# Nanobody variants against an Omp19 domain protein

A methionine sits between a lysine and a glycine in one loop of the target, an alkaline proteinase inhibitor/outer membrane lipoprotein Omp19 domain-containing protein from Hyphomicrobiales. The site also takes in a second methionine-bearing loop and several strands. All structures and binding outcomes here were computed, and none was measured.

Target sequence: MKTHLRLAGALIAAFAASPAFSAQEPFLPAEKAAAILADGAPWSALAPDGKALKVTLAKDGTGSIRGPMPFALSVSWTVKGDAMCISGKMGTHCLRFRPVPGGLQGWDGDKPDLKFSR

Starting nanobody (VHH): QWQLVESGGGLVQAGGSLRLSCTASGRLTDSDIMGWYRQTAGNEREWVAFILTSGATLYADSVKGRFTISRDNAKNTVYLQMNSLKPEDTAVYYCARYDQNGPFTFTLRYWGQGTPVTVSS

Modelled complex:
Amino acid sequence: MKTHLRLAGALIAAFAASPAFSAQEPFLPAEKAAAILADGAPWSALAPDGKALKVTLAKDGTGSIRGPMPFALSVSWTVKGDAMCISGKMGTHCLRFRPVPGGLQGWDGDKPDLKFSR
Amino acid sequence: QWQLVESGGGLVQAGGSLRLSCTASGRLTDSDIMGWYRQTAGNEREWVAFILTSGATLYADSVKGRFTISRDNAKNTVYLQMNSLKPEDTAVYYCARYDQNGPFTFTLRYWGQGTPVTVSS
């Protein structure tokens, strides 16, 4: 007795979705990122090493950063080319931004950096 | 194992001066952020002064103009020069070490055991 053959050959033509929906949003123009971030209200920012900061940036180019140090750092910010640069006594940090769910993801060159969320 | 040892505390009259030292058992480099905290009985530790990887210094408002932090990496030592001391400066003073992991990210590595300072009126 030979067992033959469940040929359930339903040919389903699956059209693969084009990679045109592919994963990364383009970088925002730096002025648009600044308009979003520098609204005078605090943002939660997460560093790649898991350290959490509170960052408040104002339209006038001023701001403050809290955490992980026990003092608030006074900073300034400006747009330079395609980046938003934050400067203070600890140095200058320039990031480009992509939109992500809940906020903006910063990039230092090709490396993910601070993620801002609310 | 890293250790930080504070010294130079003691009893001093108001208006006097003390210099605290903090010596590390391992090498200090410019990548280390060093600072001083103080604690009075029944209160949380409060920061006093920091010296950053850039060499820039930061001071709590209560000590600005009176205290100076400095670093000598060749001696693995951080100093706190305390001038014009007031009774409210009475506290146990702690040395702290942080690593800078990015422009605004830091990791607390170690506390010292503390050195008591008493400022009499």
């Amino acid at each position: 007795m030979k067992t033959h053959l469940r040929l359930a050959g339903a040919l389903i033509a699956a059209f693969a979705a084009s990679p045109a929906f592919s994963a990364q949003e383009p970088f925002l123009p730096a002025e648009k990122a600044a308009a979003i971030l520098a609204d005078g209200a605090p943002w939660s920012a997460l560093a790649p090493d898991g350290k959490a900061l509170k960052v408040t940036l104002a339209k006038d180019g001023t701001g403050s950063i809290r955490g992980p140090m026990p003092f608030a750092l006074s900073v300034s910010w400006t747009v330079k080319g395609d980046a938003m640069c934050i400067s203070g006594k600890m140095g200058t940090h320039c990031l480009r931004f992509r939109p992500v769910p809940g906020g903006l993801q910063g990039w230092d060159g090709d490396k993910p950096d601070l993620k801002f969320s609310r | 194992q890293w250790q930080l040892v504070e010294s130079g505390g003691g009893l001093v009259q108001a208006g006097g001066s003390l210099r605290l030292s903090c010596t590390a058992s391992g090498r200090l480099t410019d990548s280390d952020i060093m600072g001083w905290y103080r604690q009075t009985a029944g209160n949380e530790r409060e920061w006093v002064a920091f010296i950053l990887t850039s060499g820039a210094t930061l001071y709590a408002d209560s000590v600005k103009g009176r205290f100076t932090i400095s670093r000598d990496n060749a001696k693995n030592t951080v100093y706190l020069q305390m001038n014009s001391l007031k009774p409210e400066d009475t506290a146990v003073y702690y040395c702290a070490r942080y690593d800078q992991n990015g422009p605004f990210t830091f990791t607390l590595r170690y506390w010292g055991q503390g050195t008591p300072v008493t400022v009499s009126s």

Numbering runs sequentially along each chain rather than by an antibody scheme, and every change was made to the binder. At the start, binder framework residues Y37 and W47 lay against target P70. CDR2 spanned the target's M69 and M90 loops, while CDR3 touched both loops and the strands.

## The CDR3 phenylalanines and neighboring CDR2

Round 1 tried F104N+F106E in CDR3. F104 had rested on target I65, I86 and H93, and F106 on target P68, M69 and M90. Against the start, the pair likely lost on binding. No reliable pose emerged. Polar groups probably suited these largely hydrophobic patches poorly, though neither change was isolated.

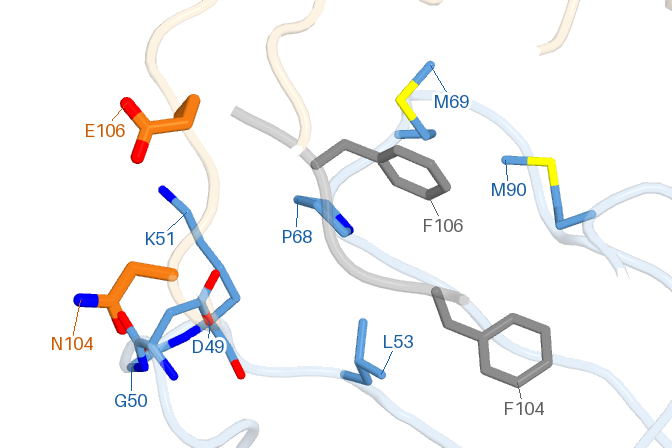
F104N+F106E laid onto the earlier pose near target K51, P68, M69 and M90, with old side chains gray, new ones orange and target residues blue. Dashes in these pictures mark polar contacts in a single prediction; the text counts only contacts that most of the models share.

Round 2 combined L52F+F104R, replacing the CDR2 leucine on target M90 and the ring on the target strands. This pushed predicted binding sharply downward. The complex could not be placed with confidence. Burying a charge beside isoleucines may have been costly, as may extra bulk at binder position 52.

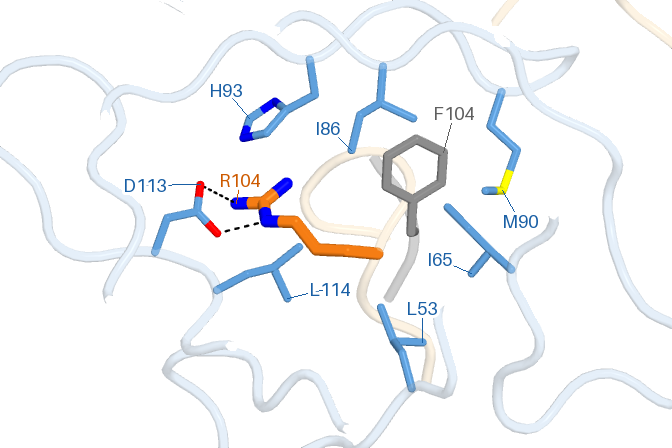
F104R with target I65, I86, M90 and H93.

Round 3 made L52K+T57K in CDR2, where L52 had touched target M90 and T57 had grazed target K89. The variant behaved as a compromised binder in the model. Its pose was uncertain, but repulsion between the new lysines and target K89 was a plausible cause.

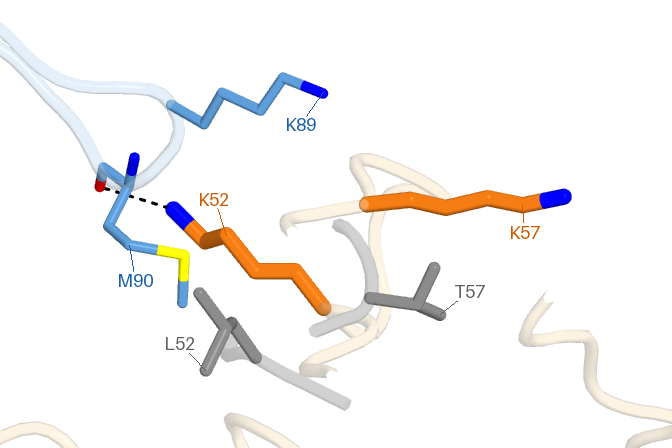
L52K+T57K beside target K89 and M90.

## Around target M69 and K51

Round 4 tested Y98V, removing a CDR3 ring that had leaned on target M69. Relative to the start, it seemed to disfavor the modelled complex. No dependable structure resulted. A short, branched valine may have failed to fill the tyrosine's space or support CDR3.

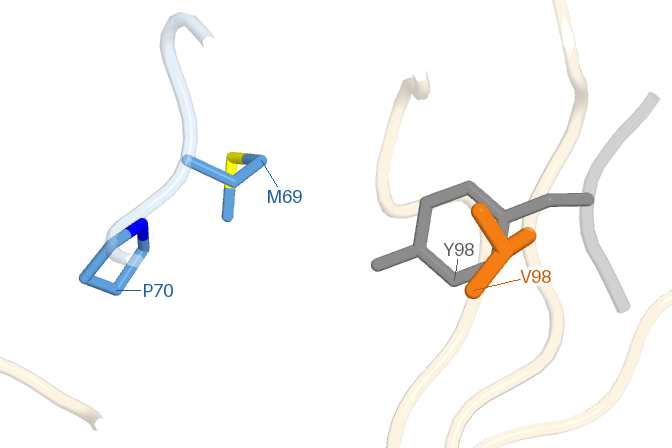
Y98V near target M69 and P70.

Round 5 paired P103V+F106N in CDR3. P103 had met target H93, and F106 had bridged both target methionines. The predicted hold on the target loosened greatly. The geometry was unresolved. An amide between the methionines was a possible liability, but this round could not separate the changes.

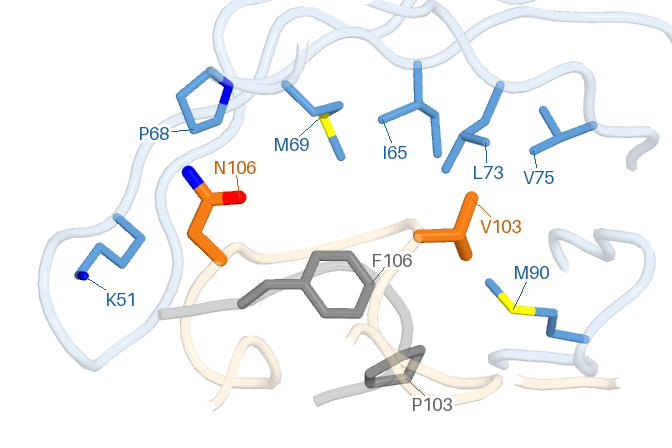
P103V+F106N with target I65, P68, M69 and M90.

Round 6 introduced F50V in CDR2, whose ring had covered target M69, P70 and F71. It was predicted to tie with the start and was not kept. Valine retained only target F71, and binder Y98 lost target M69. Those lost contacts appeared dispensable here, so contact with M69 alone hardly explained round 4.

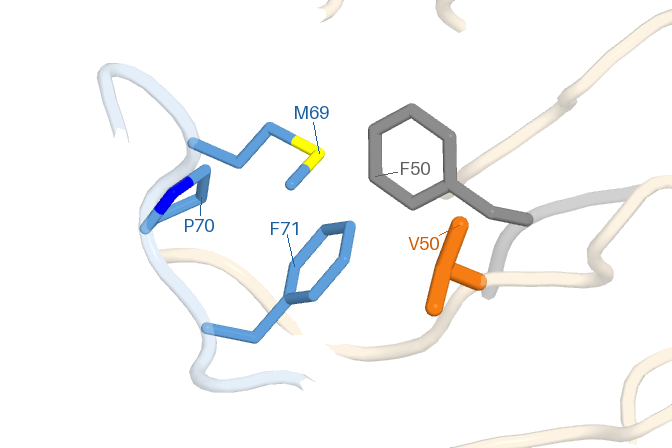
F50V against target M69, P70 and F71.

Round 7 made T107E at a CDR3 threonine that had only brushed target K51. Predicted binding basically went nowhere, and T107 stayed. Glutamate settled against that lysine without a salt bridge, and binder I33 reached target M90. The cost of desolvating a carboxylate may have offset these contacts.

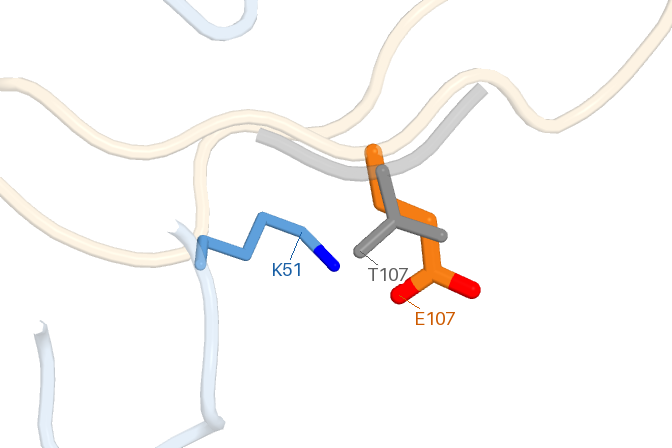
T107E beside target K51.

## The target strands and the M90 loop

Round 8 tried F50E+F104V, replacing the rings on the target's M69 loop and its I65 and I86 patch. The variant was modelled as a badly compromised binder. It yielded no trustworthy pose. Since valine had been tolerated at binder position 50, the likelier causes were charge there, lost bulk at 104, or both.

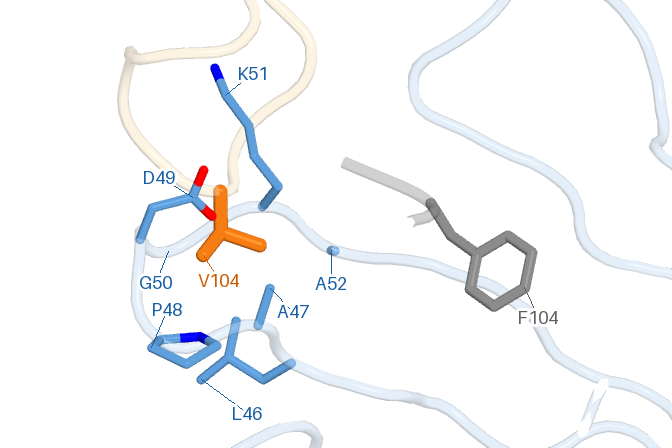
F104V laid onto the earlier pose, with target residues L46 through A52.

Round 9 tested P103T at the CDR3 proline lying on target H93. Relative to the start, computed complex formation seemed unaffected, and the change was dropped. Threonine added contact with target G91 and a hydrogen bond to H93, which perhaps only replaced a bond to water.

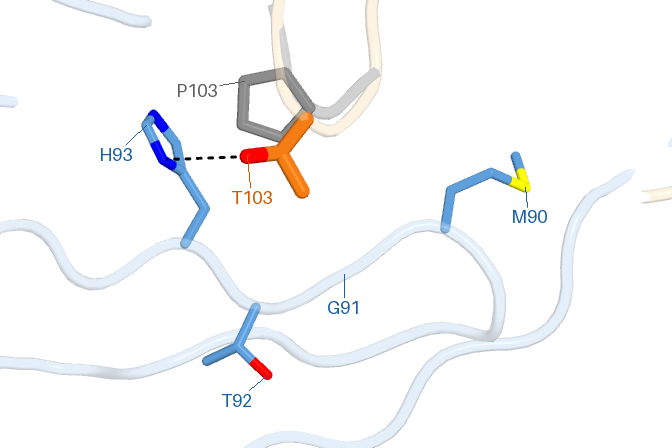
P103T with target M90, G91, T92 and H93.

Round 10 combined P103V+F106P, changing the proline on target H93 and the ring on target P68, M69 and M90. The predicted hold tightened, and this became the best design so far. V103 lay along target G91, T92 and H93, while P106 kept the ring's partners. Binder Q100 gained a hydrogen bond to the target M90 backbone and binder F104 reached target V75, although binder Y37 left target P70. Round 5 had also carried V103, so proline evidently suited position 106 better than asparagine, perhaps by staying nonpolar and stiffening the loop.

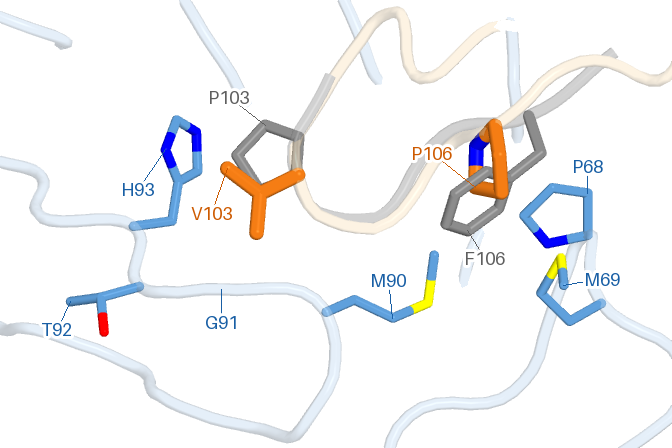
P103V+F106P with target P68, M69 and M90 through H93.

## CDR2 at target F71 and K89

Round 11 added T53P+L58E. T53 had made no lasting contact, and L58 had lain against target F71 and K89. Against the best design so far, the pair was predicted to win on binding, and both changes were carried forward. E58 kept target F71 and formed a salt bridge with K89, while P53 skimmed target K89 and M90. Binder I33, L52 and A56 picked up target M90, F71 and K89, respectively. Charge pairing and a firmer CDR2 could each have contributed.

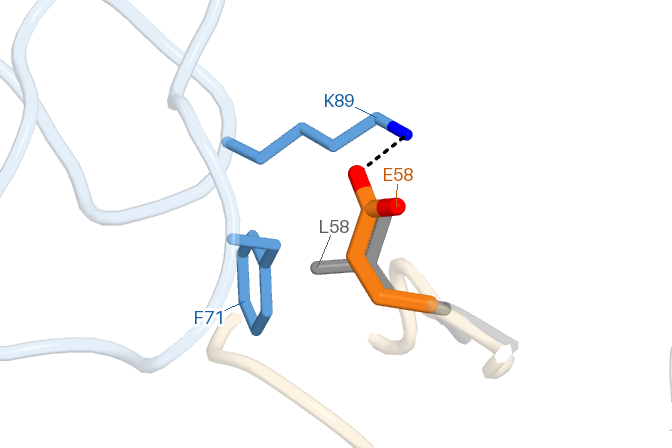
L58E beside target F71 and K89.

## CDR3 at target H93

Round 12 made V103Y, enlarging the side chain on target G91, T92 and H93. This drove predicted binding steeply downward. Tyrosine kept target H93 but exchanged the others for P48 and D113. Binder T105 gained a backbone hydrogen bond to target K51, and binder P106 lost target P68. The ring was probably too large for valine's place.

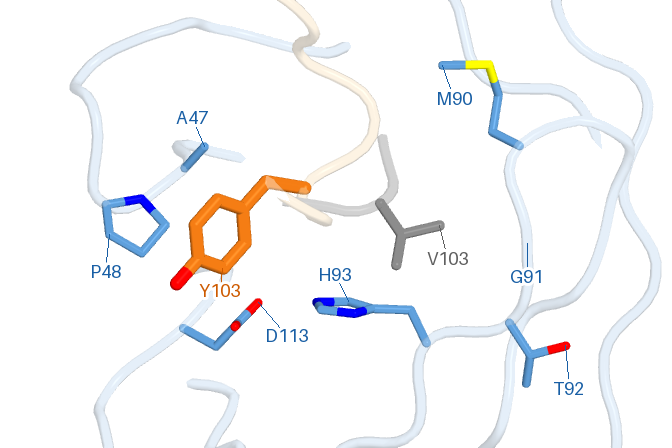
V103Y among target P48, G91, T92, H93 and D113.

Round 13 tried V103P, returning the valine on that same target stretch to proline. The variant behaved as a much poorer binder in the prediction. Proline touched target G91 and H93 but missed T92. This isolated a contribution from valine alongside binder P106, possibly through fuller packing or a less constrained backbone.

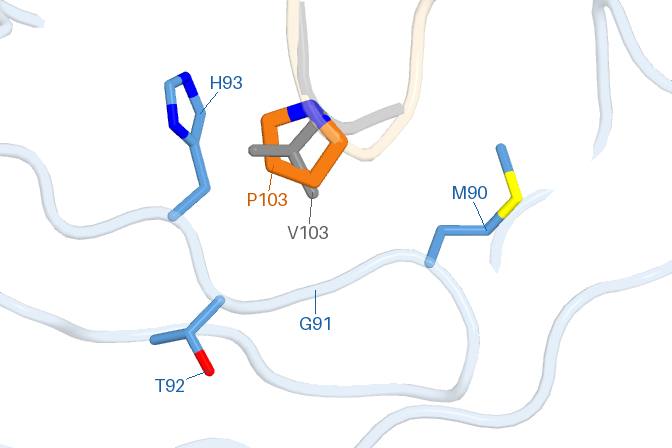
V103P alongside target M90 through H93.

## The two methionine loops and their rim

Round 14 paired L52R+Y98V. L52 had contacted target F71 and K89, and Y98 target M69. Relative to the best design so far, the pair seemed to strongly disfavor the modelled complex. No clear pose was found. Y98V had already fared poorly alone, and arginine near target K89 may have added repulsion.

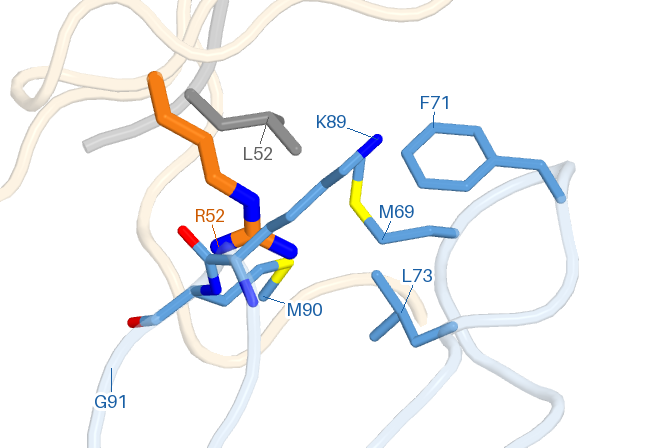
L52R laid onto the earlier pose near target F71, K89 and M90.

Round 15 tested T105S, trimming a methyl group from the CDR3 residue on target K51 and L53. The computed hold loosened. Serine made a backbone hydrogen bond to target K51 but lost the packing, and binder V103 slipped off target T92. The methyl probably helped seat the loop.

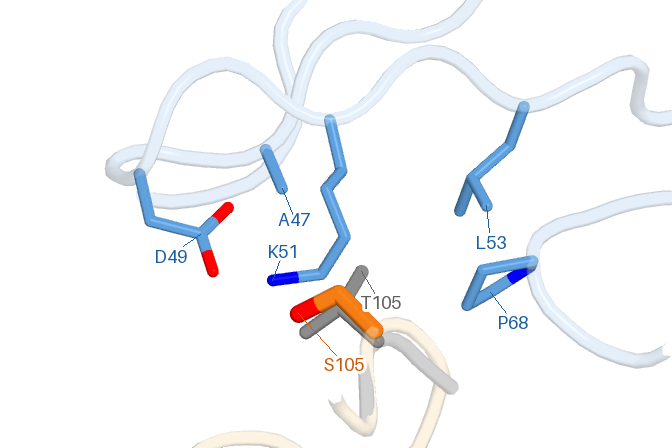
T105S with target D49, K51 and L53.

Round 16 introduced Q100M in CDR3, where glutamine by then touched target M90 only lightly. Against the best design so far, it was expected to lose heavily on binding. The new methionine rested on target M90, so the contacts did not explain the loss.

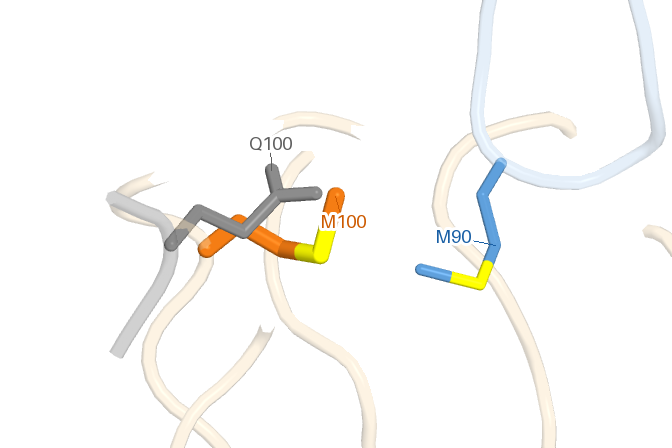
Q100M next to target M90.

Round 17 made F50H at the CDR2 ring covering target M69, P70 and F71. It pushed predicted binding far downward. The pose became unreliable. Given the earlier tie with valine, polarity seemed a likelier problem than size, although that tie came in a different background.

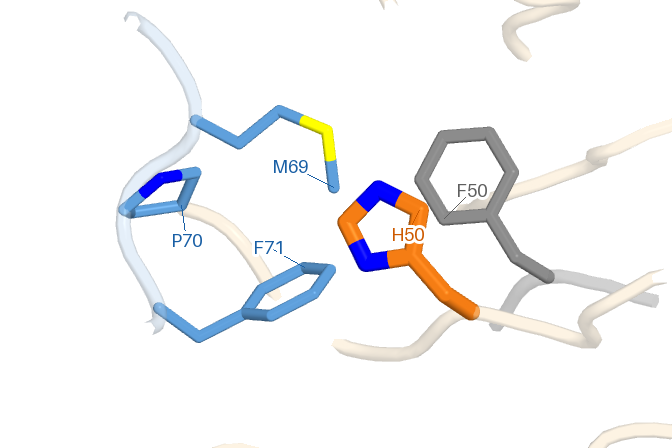
F50H near target M69, P70 and F71.

Round 18 tried P106L at the CDR3 proline spanning target P68, M69 and M90. The variant was modelled as a severely compromised binder. Leucine kept both methionines but lost target P68. Binder F104 gained target L73, yet binder I33 lost target M90, and binder F50 and Y98 lost target M69. These scattered shifts suggested that loop shape mattered as well as hydrophobicity.

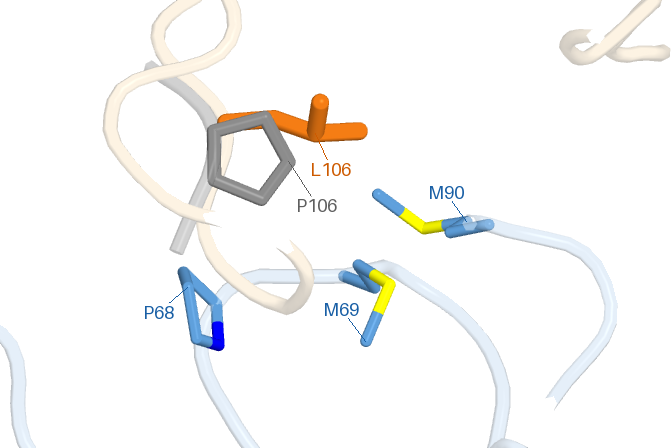
P106L against target P68, M69 and M90.

Round 19 tested S54R in CDR2. The serine had hydrogen-bonded to the target K89 backbone at the start but no longer held a stable contact. The change seemed to favor complex formation in the model and was kept. Arginine only grazed target G88, K89 and G91, while binder E58 added packing against K89. Any benefit may have been indirect, since arginine's own contacts explained little.

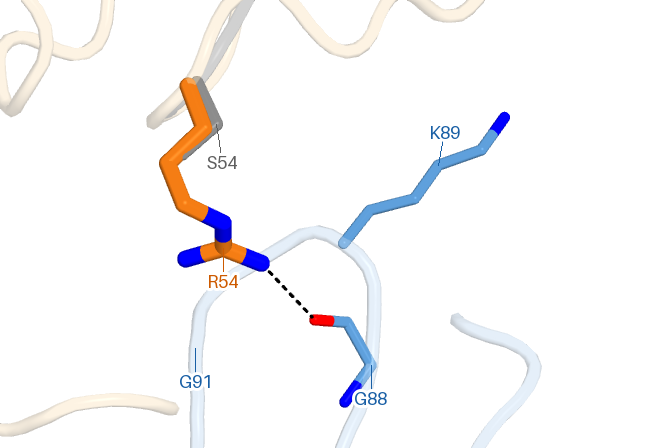
S54R near target G88, K89 and G91.

## The whole interface

The best design overall carried T53P+S54R+L58E+P103V+F106P. It was predicted to bind far better than the start, with a confidently modelled interface.

Final sequence: QWQLVESGGGLVQAGGSLRLSCTASGRLTDSDIMGWYRQTAGNEREWVAFILPRGATEYADSVKGRFTISRDNAKNTVYLQMNSLKPEDTAVYYCARYDQNGVFTPTLRYWGQGTPVTVSS

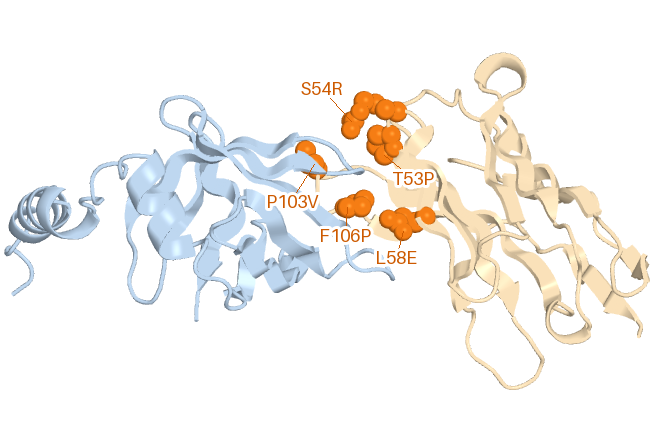
The whole final complex, with the target pale blue, the binder pale orange and side chains that differ from the start as orange spheres.

The predictions favored nonpolar cover over the target's methionine loops and strands. In CDR3, that meant valine at 103 along target M90 through H93, phenylalanine at 104 on target I65, V75 and I86, and proline at 106 across target P68, M69 and M90. They also preferred tyrosine at 98 on target M69, threonine at 105 on target K51 and L53, and glutamine over methionine at 100.

In CDR2, they favored a hydrophobic side chain at 50 and leucine at 52, both against target F71. Proline at 53 together with glutamate at 58, which paired with target K89, ranked well, as did arginine at 54 on the periphery.

The predictions argued against polar or charged groups at binder positions 50, 104 and 106 and against positive charge at 52, although most of that evidence came from paired changes. Single changes warned against tyrosine at 103, proline at both 103 and 106, and leucine in place of P106.